# Binding a strand edge and a hydrophobic patch on a UspA domain

A binder at this site on the UspA domain protein of Acidaminococcus fermentans has to meet two chemical demands at once. The edge of the target's C-terminal strand offers backbone groups that need well-aligned hydrogen-bonding partners. Beside it lies a hydrophobic patch, bordered by lysines, that calls for nonpolar side chains of complementary shape.

Target sequence: MFQKILVPVDGSETGWKALKTAAVLGEKFQGELQVFTVTEPYDSLSLFQITLDENIMDRSNRELKKASLAILDAAKEKLTEYDFKGGVSYEEKAGNPAELILEKSREDGCDSVVMGSRGLSGITEFLLGSVSSKVSQYAEVPVFVVK

Starting design, a 72-residue minibinder: SEEEDEEDYDLDVVINAGDRRVRFRVPKESVKNEEAIESVVDDFIDRKKDILSKVISLEELRIALKIILLQQ

Predicted complex (target, then binder):
Amino acid sequence: MFQKILVPVDGSETGWKALKTAAVLGEKFQGELQVFTVTEPYDSLSLFQITLDENIMDRSNRELKKASLAILDAAKEKLTEYDFKGGVSYEEKAGNPAELILEKSREDGCDSVVMGSRGLSGITEFLLGSVSSKVSQYAEVPVFVVK
Amino acid sequence: SEEEDEEDYDLDVVINAGDRRVRFRVPKESVKNEEAIESVVDDFIDRKKDILSKVISLEELRIALKIILLQQ
Repeated sequence: MFQKILVPVDGSETGWKALKTAAVLGEKFQGELQVFTVTEPYDSLSLFQITLDENIMDRSNRELKKASLAILDAAKEKLTEYDFKGGVSYEEKAGNPAELILEKSREDGCDSVVMGSRGLSGITEFLLGSVSSKVSQYAEVPVFVVK
Repeated sequence: SEEEDEEDYDLDVVINAGDRRVRFRVPKESVKNEEAIESVVDDFIDRKKDILSKVISLEELRIALKIILLQQ
């Protein structure tokens, strides 16, 4: 176990604690980390919003992608700081966080998920508690929720 | 009510074993030293070993849980 650890990150402190925990586990078990960040795009299913605000939505989605890439760069810096020597992959996607985390855990052959209990907002516990709760509920591998 | 269900935990682990779920929760600051951590982890493994041994190495899980709690 811990040969391929999926580590969802969102730039929050609990996400970084999960990354550090995953790095310690990966070193102990000689495993690799799959660092994964998911951002929800602006809701484009509303035809009214698409018609009236398309340029604003496009710019907002570009800024979200820049933020997700910055999150992955920060993860690289933290893993260097931790002196992690194992293999690491980095990926970002736009979409539903719980669905994409679950999909990636199945497709890439992860044997575990290590994630934070709360995200950047911290204010809307429902949003992040919802993601970690759904991942814990439906994952086919052990899920370790760290604070 | 969901806000009240969310306690502060150092660790919350969910392991799905077929149609059964095994959960290990350690409330924040409930374990204060390495011996307490070892006791809580060993007790959990012993209580759940029949279910867990079918889906996960008990020894690797024991090591992982101790590592995670020592990081806190």

All structures and outcomes described here were predicted computationally, and none was measured in an assay.

In the starting model, the binder's first strand ran along the target's C-terminal strand, with backbone hydrogen bonds from binder Asp12 to target Val145 and from binder Val14 to target Val143. The binder's third helix covered the patch, which includes target Met1, Phe2, Val24, Leu25, Phe29 and Phe144. Binder Asp8 formed a salt bridge with target Lys147. Every substitution below was made in the binder, and each variant was built on, and compared with, the best design so far.

## The chain ends and the interface rim

Against the starting design, the variant carrying E2L and Q72W was predicted to lose on binding. Binder position 2 had no steady contact as either glutamate or leucine. At the other end, Gln72 had grazed target Val146 and Lys147, whereas the tryptophan only brushed target Lys17. The binder shifted, and its Arg21 gained a hydrogen bond to target Ser136, but the Asp8 salt bridge was lost and binder Leu65 and Ile68 came away from target Phe144. That lost packing may explain the result.

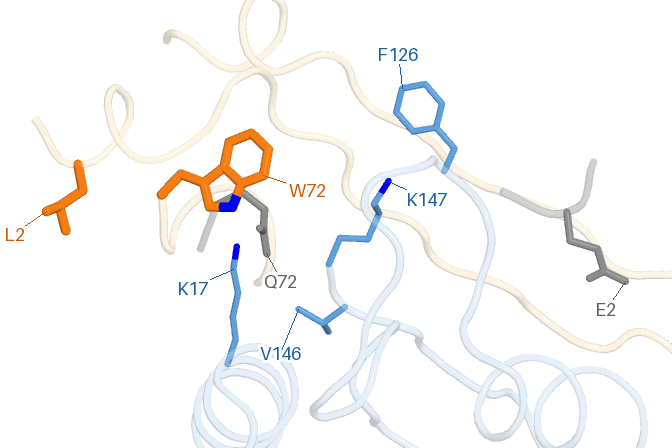
Q72W and E2L, with target Lys17, Phe126, Val146 and Lys147; in the close-ups, old side chains are gray, new ones orange and target residues blue. Throughout, dashed lines are the polar contacts of just the one model drawn; the text counts only contacts that most of the models share.

With the starting design still the baseline, R21Q with I67L kept predicted affinity about level. On the binder's second strand, Gln21 touched target Ser136 and Gln137 as lightly as the arginine had. On the third helix, Ile67 had rested against target Val24, Leu25 and Lys28, while the leucine retained only Lys28. The Asp8 salt bridge also disappeared. Neither loss carried an evident net cost, and the pair was not kept.

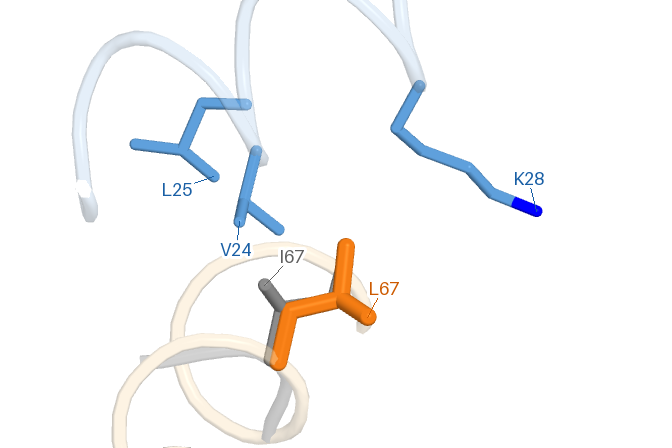
I67L beside target Val24, Leu25 and Lys28.

The Q72W variant's predicted affinity decreased. Like the glutamine, the tryptophan made only glancing contact with target Val146 and Lys147, yet the binder moved. Its Asp12 came to lie against target Lys147, while the Asp8 salt bridge and the backbone bonds to target Val143 and Val145 were lost. Both variants bearing Trp72 had now shifted, suggesting that the bulky indole was hard to accommodate at this terminus.

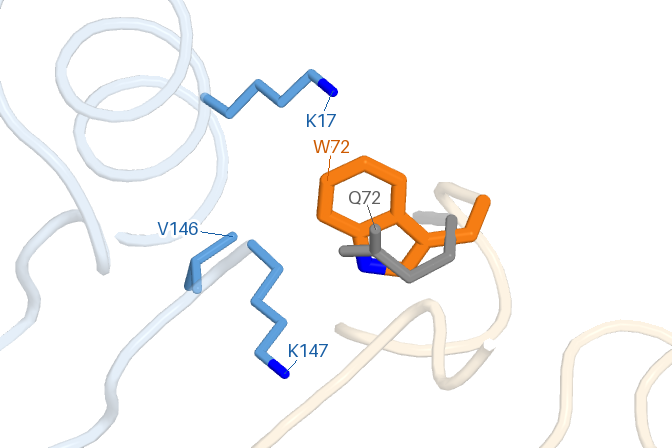
Q72W with target Lys17, Val146 and Lys147.

## The paired strand and the third helix

Compared with the starting design, V14A with L61A likely lost on binding. Ala14 kept the backbone bond to target Val143 but gave up the valine's packing against target Ser136. Ala61 no longer reached target Phe144 as the leucine had. The binder shifted, bringing its Ile56 against target Phe2. Both substitutions removed nonpolar surface from the interface, and either could have been responsible.

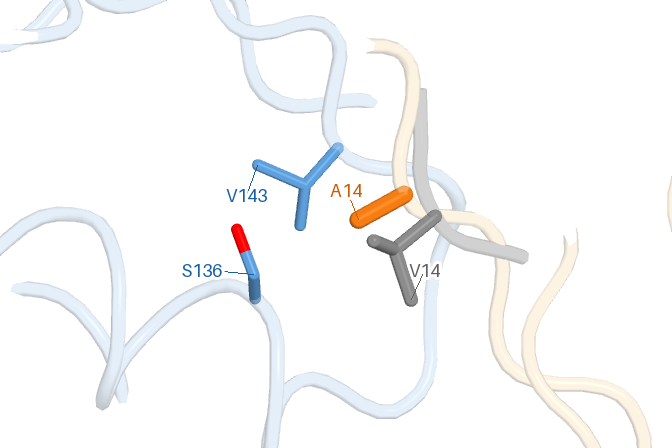
V14A next to target Ser136 and Val143.

Relative to the same baseline, A64G raised predicted affinity. The methyl group of Ala64, in the third helix, had pressed against target Phe2, whereas the glycine only skimmed target Phe2, Leu25 and Phe29. Binder Leu61 gained contact with target Met1, although the Asp8 salt bridge was lost. Glycine usually destabilizes a helix, but here removing the methyl may have let the helix settle more comfortably onto the patch. This variant became the best design so far.

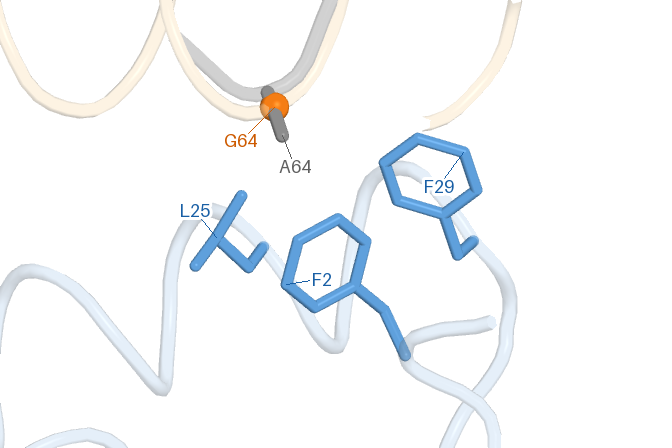
A64G facing target Phe2, Leu25 and Phe29.

## The first helix and the surroundings of Phe144

The E6D variant's computed affinity was maintained. In the binder's first helix, Glu6 had formed a backbone hydrogen bond to target Lys147, which the shorter aspartate merely approached. This peripheral bond appeared to contribute little, and Glu6 was retained.

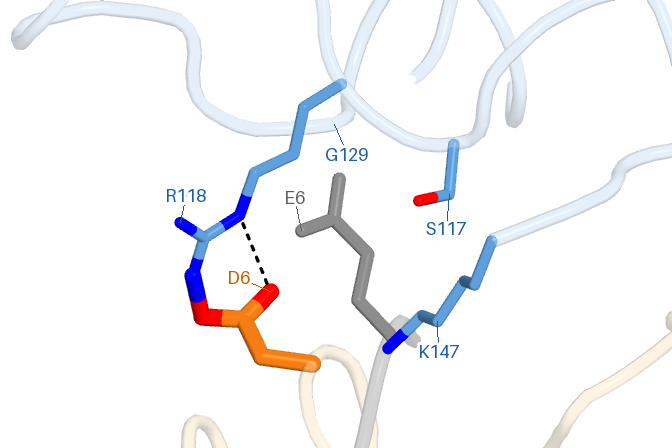
E6D near target Ser117, Arg118, Gly129 and Lys147.

Against the best design so far, R21Y with L61I was expected to lose on binding. Tyr21 gave up the arginine's light contact with target Ser136 and Gln137, while Ile61 lay against target Met1 and Phe144 just as the leucine had. These contacts did not clearly explain the decline. A β-branched residue may have suited the helix less well, or tyrosine the polar rim, but the two effects could not be separated.

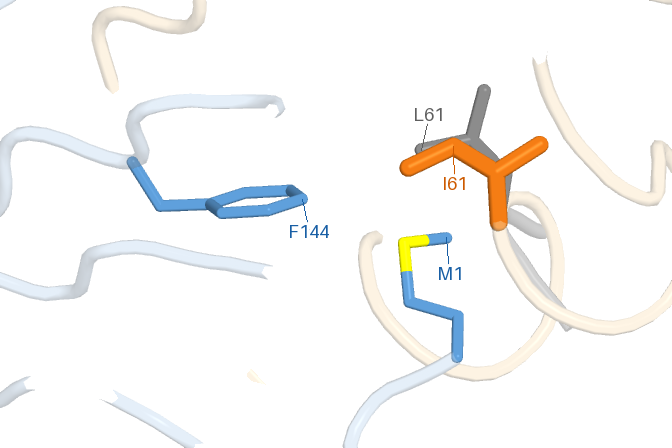
L61I with target Met1 and Phe144.

With the best design so far as the baseline, E2I left predicted affinity about where it was. Binder Glu2 had been in marginal contact with target Leu128, and the isoleucine found no steady partner. A hydrophobic side chain presumably had nothing to bury itself against here, and the substitution was not adopted.

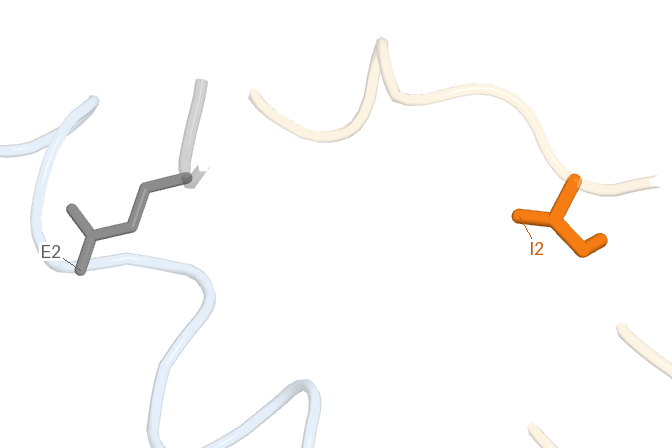
E2I, with the old binder laid onto the new pose and no target residue close enough to be drawn.

The modelled affinity of the variant combining E6D and I63M was essentially unchanged. This time binder Asp6 exchanged the backbone bond to target Lys147 for a salt bridge with target Arg118. In the third helix, Met63 covered target Lys28 and Phe29 as the isoleucine had. An exposed salt bridge competes with water, which may explain why no benefit emerged. Neither substitution was carried forward.

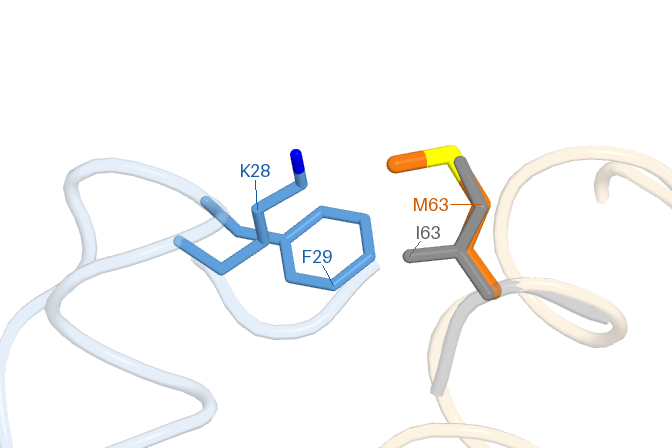
I63M against target Lys28 and Phe29.

## The strand edge and its neighbouring contacts

Set against the best design so far, D12V with I67L likely won on binding. Val12 preserved the aspartate's backbone bond to target Val145, and Leu67 matched the isoleucine's packing on target Val24, Leu25 and Lys28. Binder Arg21 gained a hydrogen bond to the backbone of target Gln137.

Valine favors strand geometry and avoids placing a charge beside the paired backbones. Because I67L had earlier been part of a neutral pair, D12V was a plausible source of the gain, but neither substitution was tested alone. Both joined Gly64 in the new best design so far.

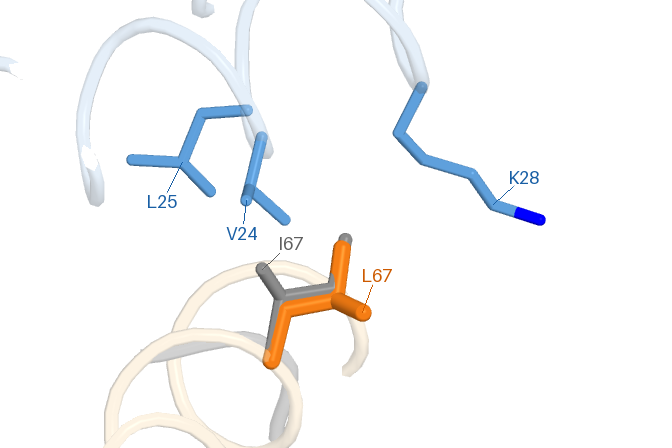
I67L alongside target Val24, Leu25 and Lys28.

From this new baseline, Y9F with E60D held predicted affinity steady. In the loop before the binder's first strand, Tyr9 had only grazed target Lys147, whereas the phenylalanine nestled against target Ser117, Leu128, Val145 and Lys147. Binder Asp60 reproduced the glutamate's hydrogen bond to the backbone of target Met1 and its packing on Met1 and Phe29. The broader aromatic contact brought no net gain, and the pair was set aside.

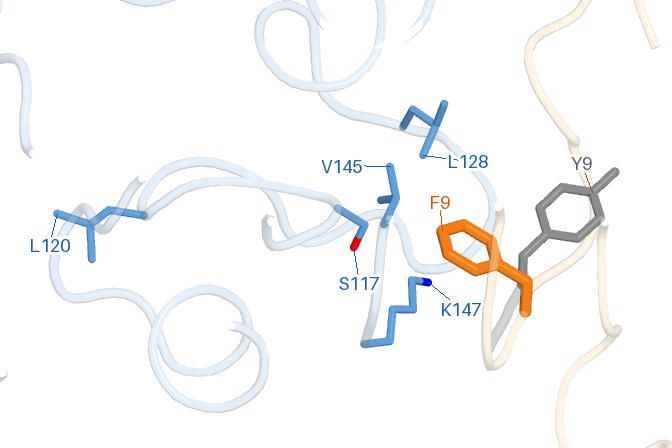
Y9F among target Ser117, Leu120, Leu128, Val145 and Lys147.

The predicted affinity of the variant with E3A and G64A fell sharply. Binder position 3 had no steady contact before or after, while the restored methyl at position 64 again bore on target Phe2. The binder shifted and lost its backbone bonds to target Val143 and Val145, along with the packing of its Val14 on target Ser136. A new bond from binder Asn16 to the Ser136 backbone evidently did not compensate. The contacts pointed toward Ala64, although this pair could not establish it as the cause.

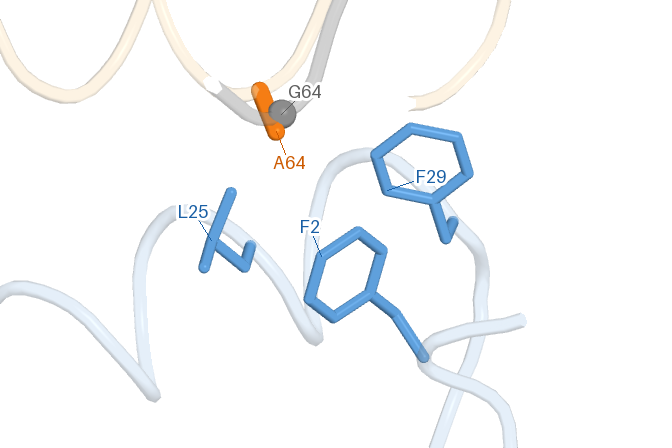
G64A with target Phe2, Leu25 and Phe29.

Against the best design so far, V12N likely tied on binding. The asparagine kept the backbone bond to target Val145, an interaction that needs no particular side chain. Since a polar amide served about as well as valine, any earlier benefit at position 12 more plausibly came from removing the charge than from hydrophobicity or strand preference. Val12 remained in place.

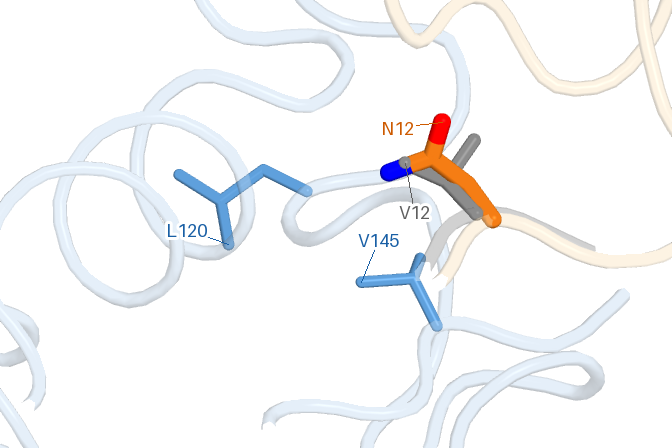
V12N near target Leu120 and Val145.

Relative to the best design so far, E7F kept modelled affinity at baseline. Binder Glu7, in a loop, had no steady partner, and the phenylalanine reached target Leu127. As with Phe9, extra nonpolar contact outside the main patch seemed to add little, and it was not retained.

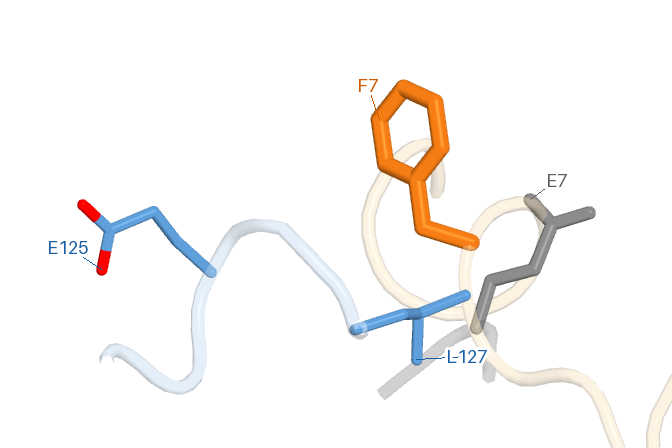
E7F beside target Glu125 and Leu127.

## The helix face over the hydrophobic patch

The G64A variant's predicted affinity dropped steeply. The glycine's light contact with target Phe2, Leu25 and Phe29 gave way to direct packing of the methyl on Phe2. Binder Leu61 lost target Met1, while binder Tyr9 gained a backbone hydrogen bond to target Lys147. This variant isolated position 64 as sufficient for a large loss, consistent with even a methyl group holding the helix away from its preferred seat.

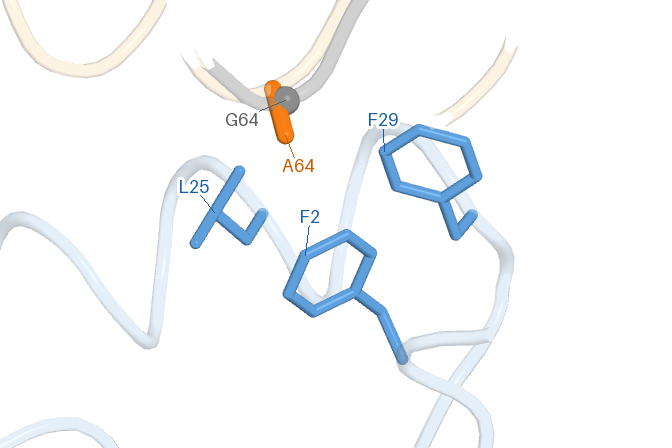
G64A opposite target Phe2, Leu25 and Phe29.

Compared with the best design so far, G64A with L65M was predicted to lose on binding. Ala64 again met target Phe2, and binder Leu61 again lost target Met1. Met65 only brushed target Phe144, against which the leucine had packed. Elsewhere, binder Tyr9 settled against target Lys147, binder Leu11 reached target Phe144, and binder Asn16 bonded to the backbone of target Ser136. These additions may have softened the alanine's cost, but they did not erase it.

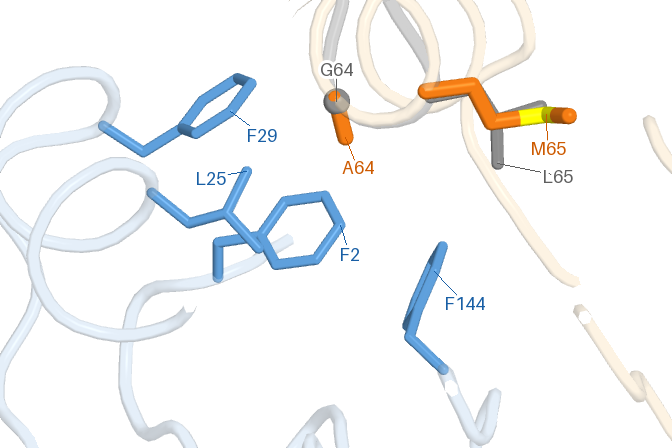
G64A and L65M with target Phe2, Leu25, Phe29 and Phe144.

On the same baseline, I56V with G64A lowered predicted affinity. In the loop before the third helix, the smaller Val56 kept the isoleucine's contact with target Met1. Ala64 pressed on target Phe2 and Phe29, both of which the glycine had only skimmed. The alanine was again the probable cause, though the contacts did not explain why the loss was smaller than with G64A alone.

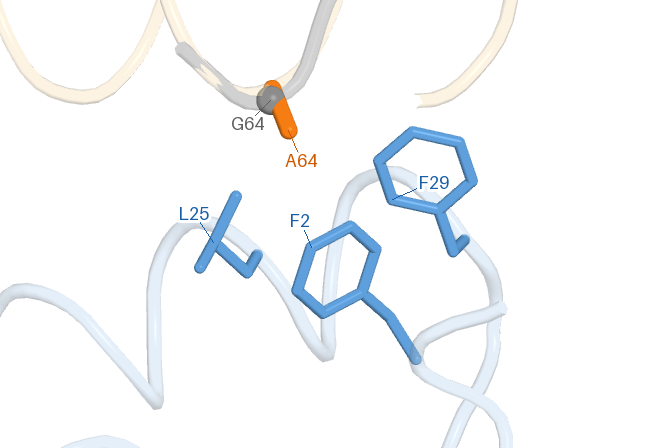
G64A in front of target Phe2, Leu25 and Phe29.

The Q71M variant's computed affinity stayed about the same. Near the end of the third helix, Gln71 had rested on target Val24, and the methionine extended that contact to target Lys20 and Thr21. Wider coverage of this probably exposed margin gave no clear advantage, so Gln71 stayed.

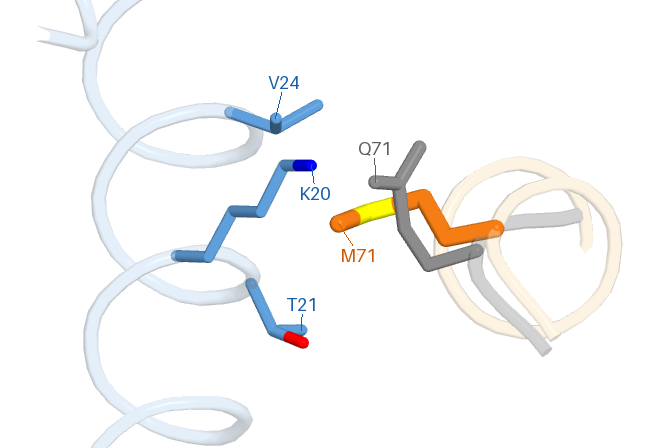
Q71M with target Lys20, Thr21 and Val24.

## What the target wants from a binder

The best design overall carried D12V, A64G and I67L. It was predicted to bind better than the starting design, and its interface was modelled with confidence.

Final design: SEEEDEEDYDLVVVINAGDRRVRFRVPKESVKNEEAIESVVDDFIDRKKDILSKVISLEELRIGLKLILLQQ

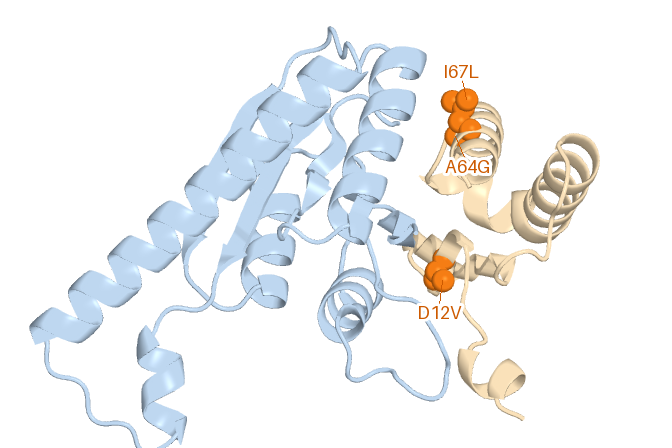
The whole final complex, with the target pale blue, the binder pale orange and the side chains that differ from the start shown as orange spheres.

The predictions favored a binder strand paired through positions 12 and 14 with the backbone of target Val145 and Val143. Neutral valine and asparagine served equally at position 12, while binder Val13, Val14 and Ile15 supplied packing against target Phe144, Ser136 and Pro142, respectively. In the final model, binder Arg21 also hydrogen-bonded to the target backbone from Ser136 to Ala139, although its individual contribution was never isolated. The Asp8 salt bridge to target Lys147 was present too, but its earlier loss in an improved variant suggested that it was dispensable.

On the third helix, the clearest predicted preference was for glycine at position 64, opposite target Phe2, Leu25 and Phe29. Sizeable aliphatic side chains surrounded it: binder Leu61, Leu65 and Ile68 on target Phe144, Ile63 on target Lys28 and Phe29, and Leu67 on target Val24, Leu25 and Lys28. Binder Ile56 and Glu60 held target Met1, with the acid bonding to its backbone.

The predictions argued against even a methyl group at position 64, against tryptophan at position 72, and against trimming Val14 and Leu61 together to alanine. Variants that added hydrophobic residues at peripheral positions 2, 7, 9 and 71 brought no predicted gain. What the models favored was a well-paired strand and a closely seated helix, with room left for the target's aromatic rings.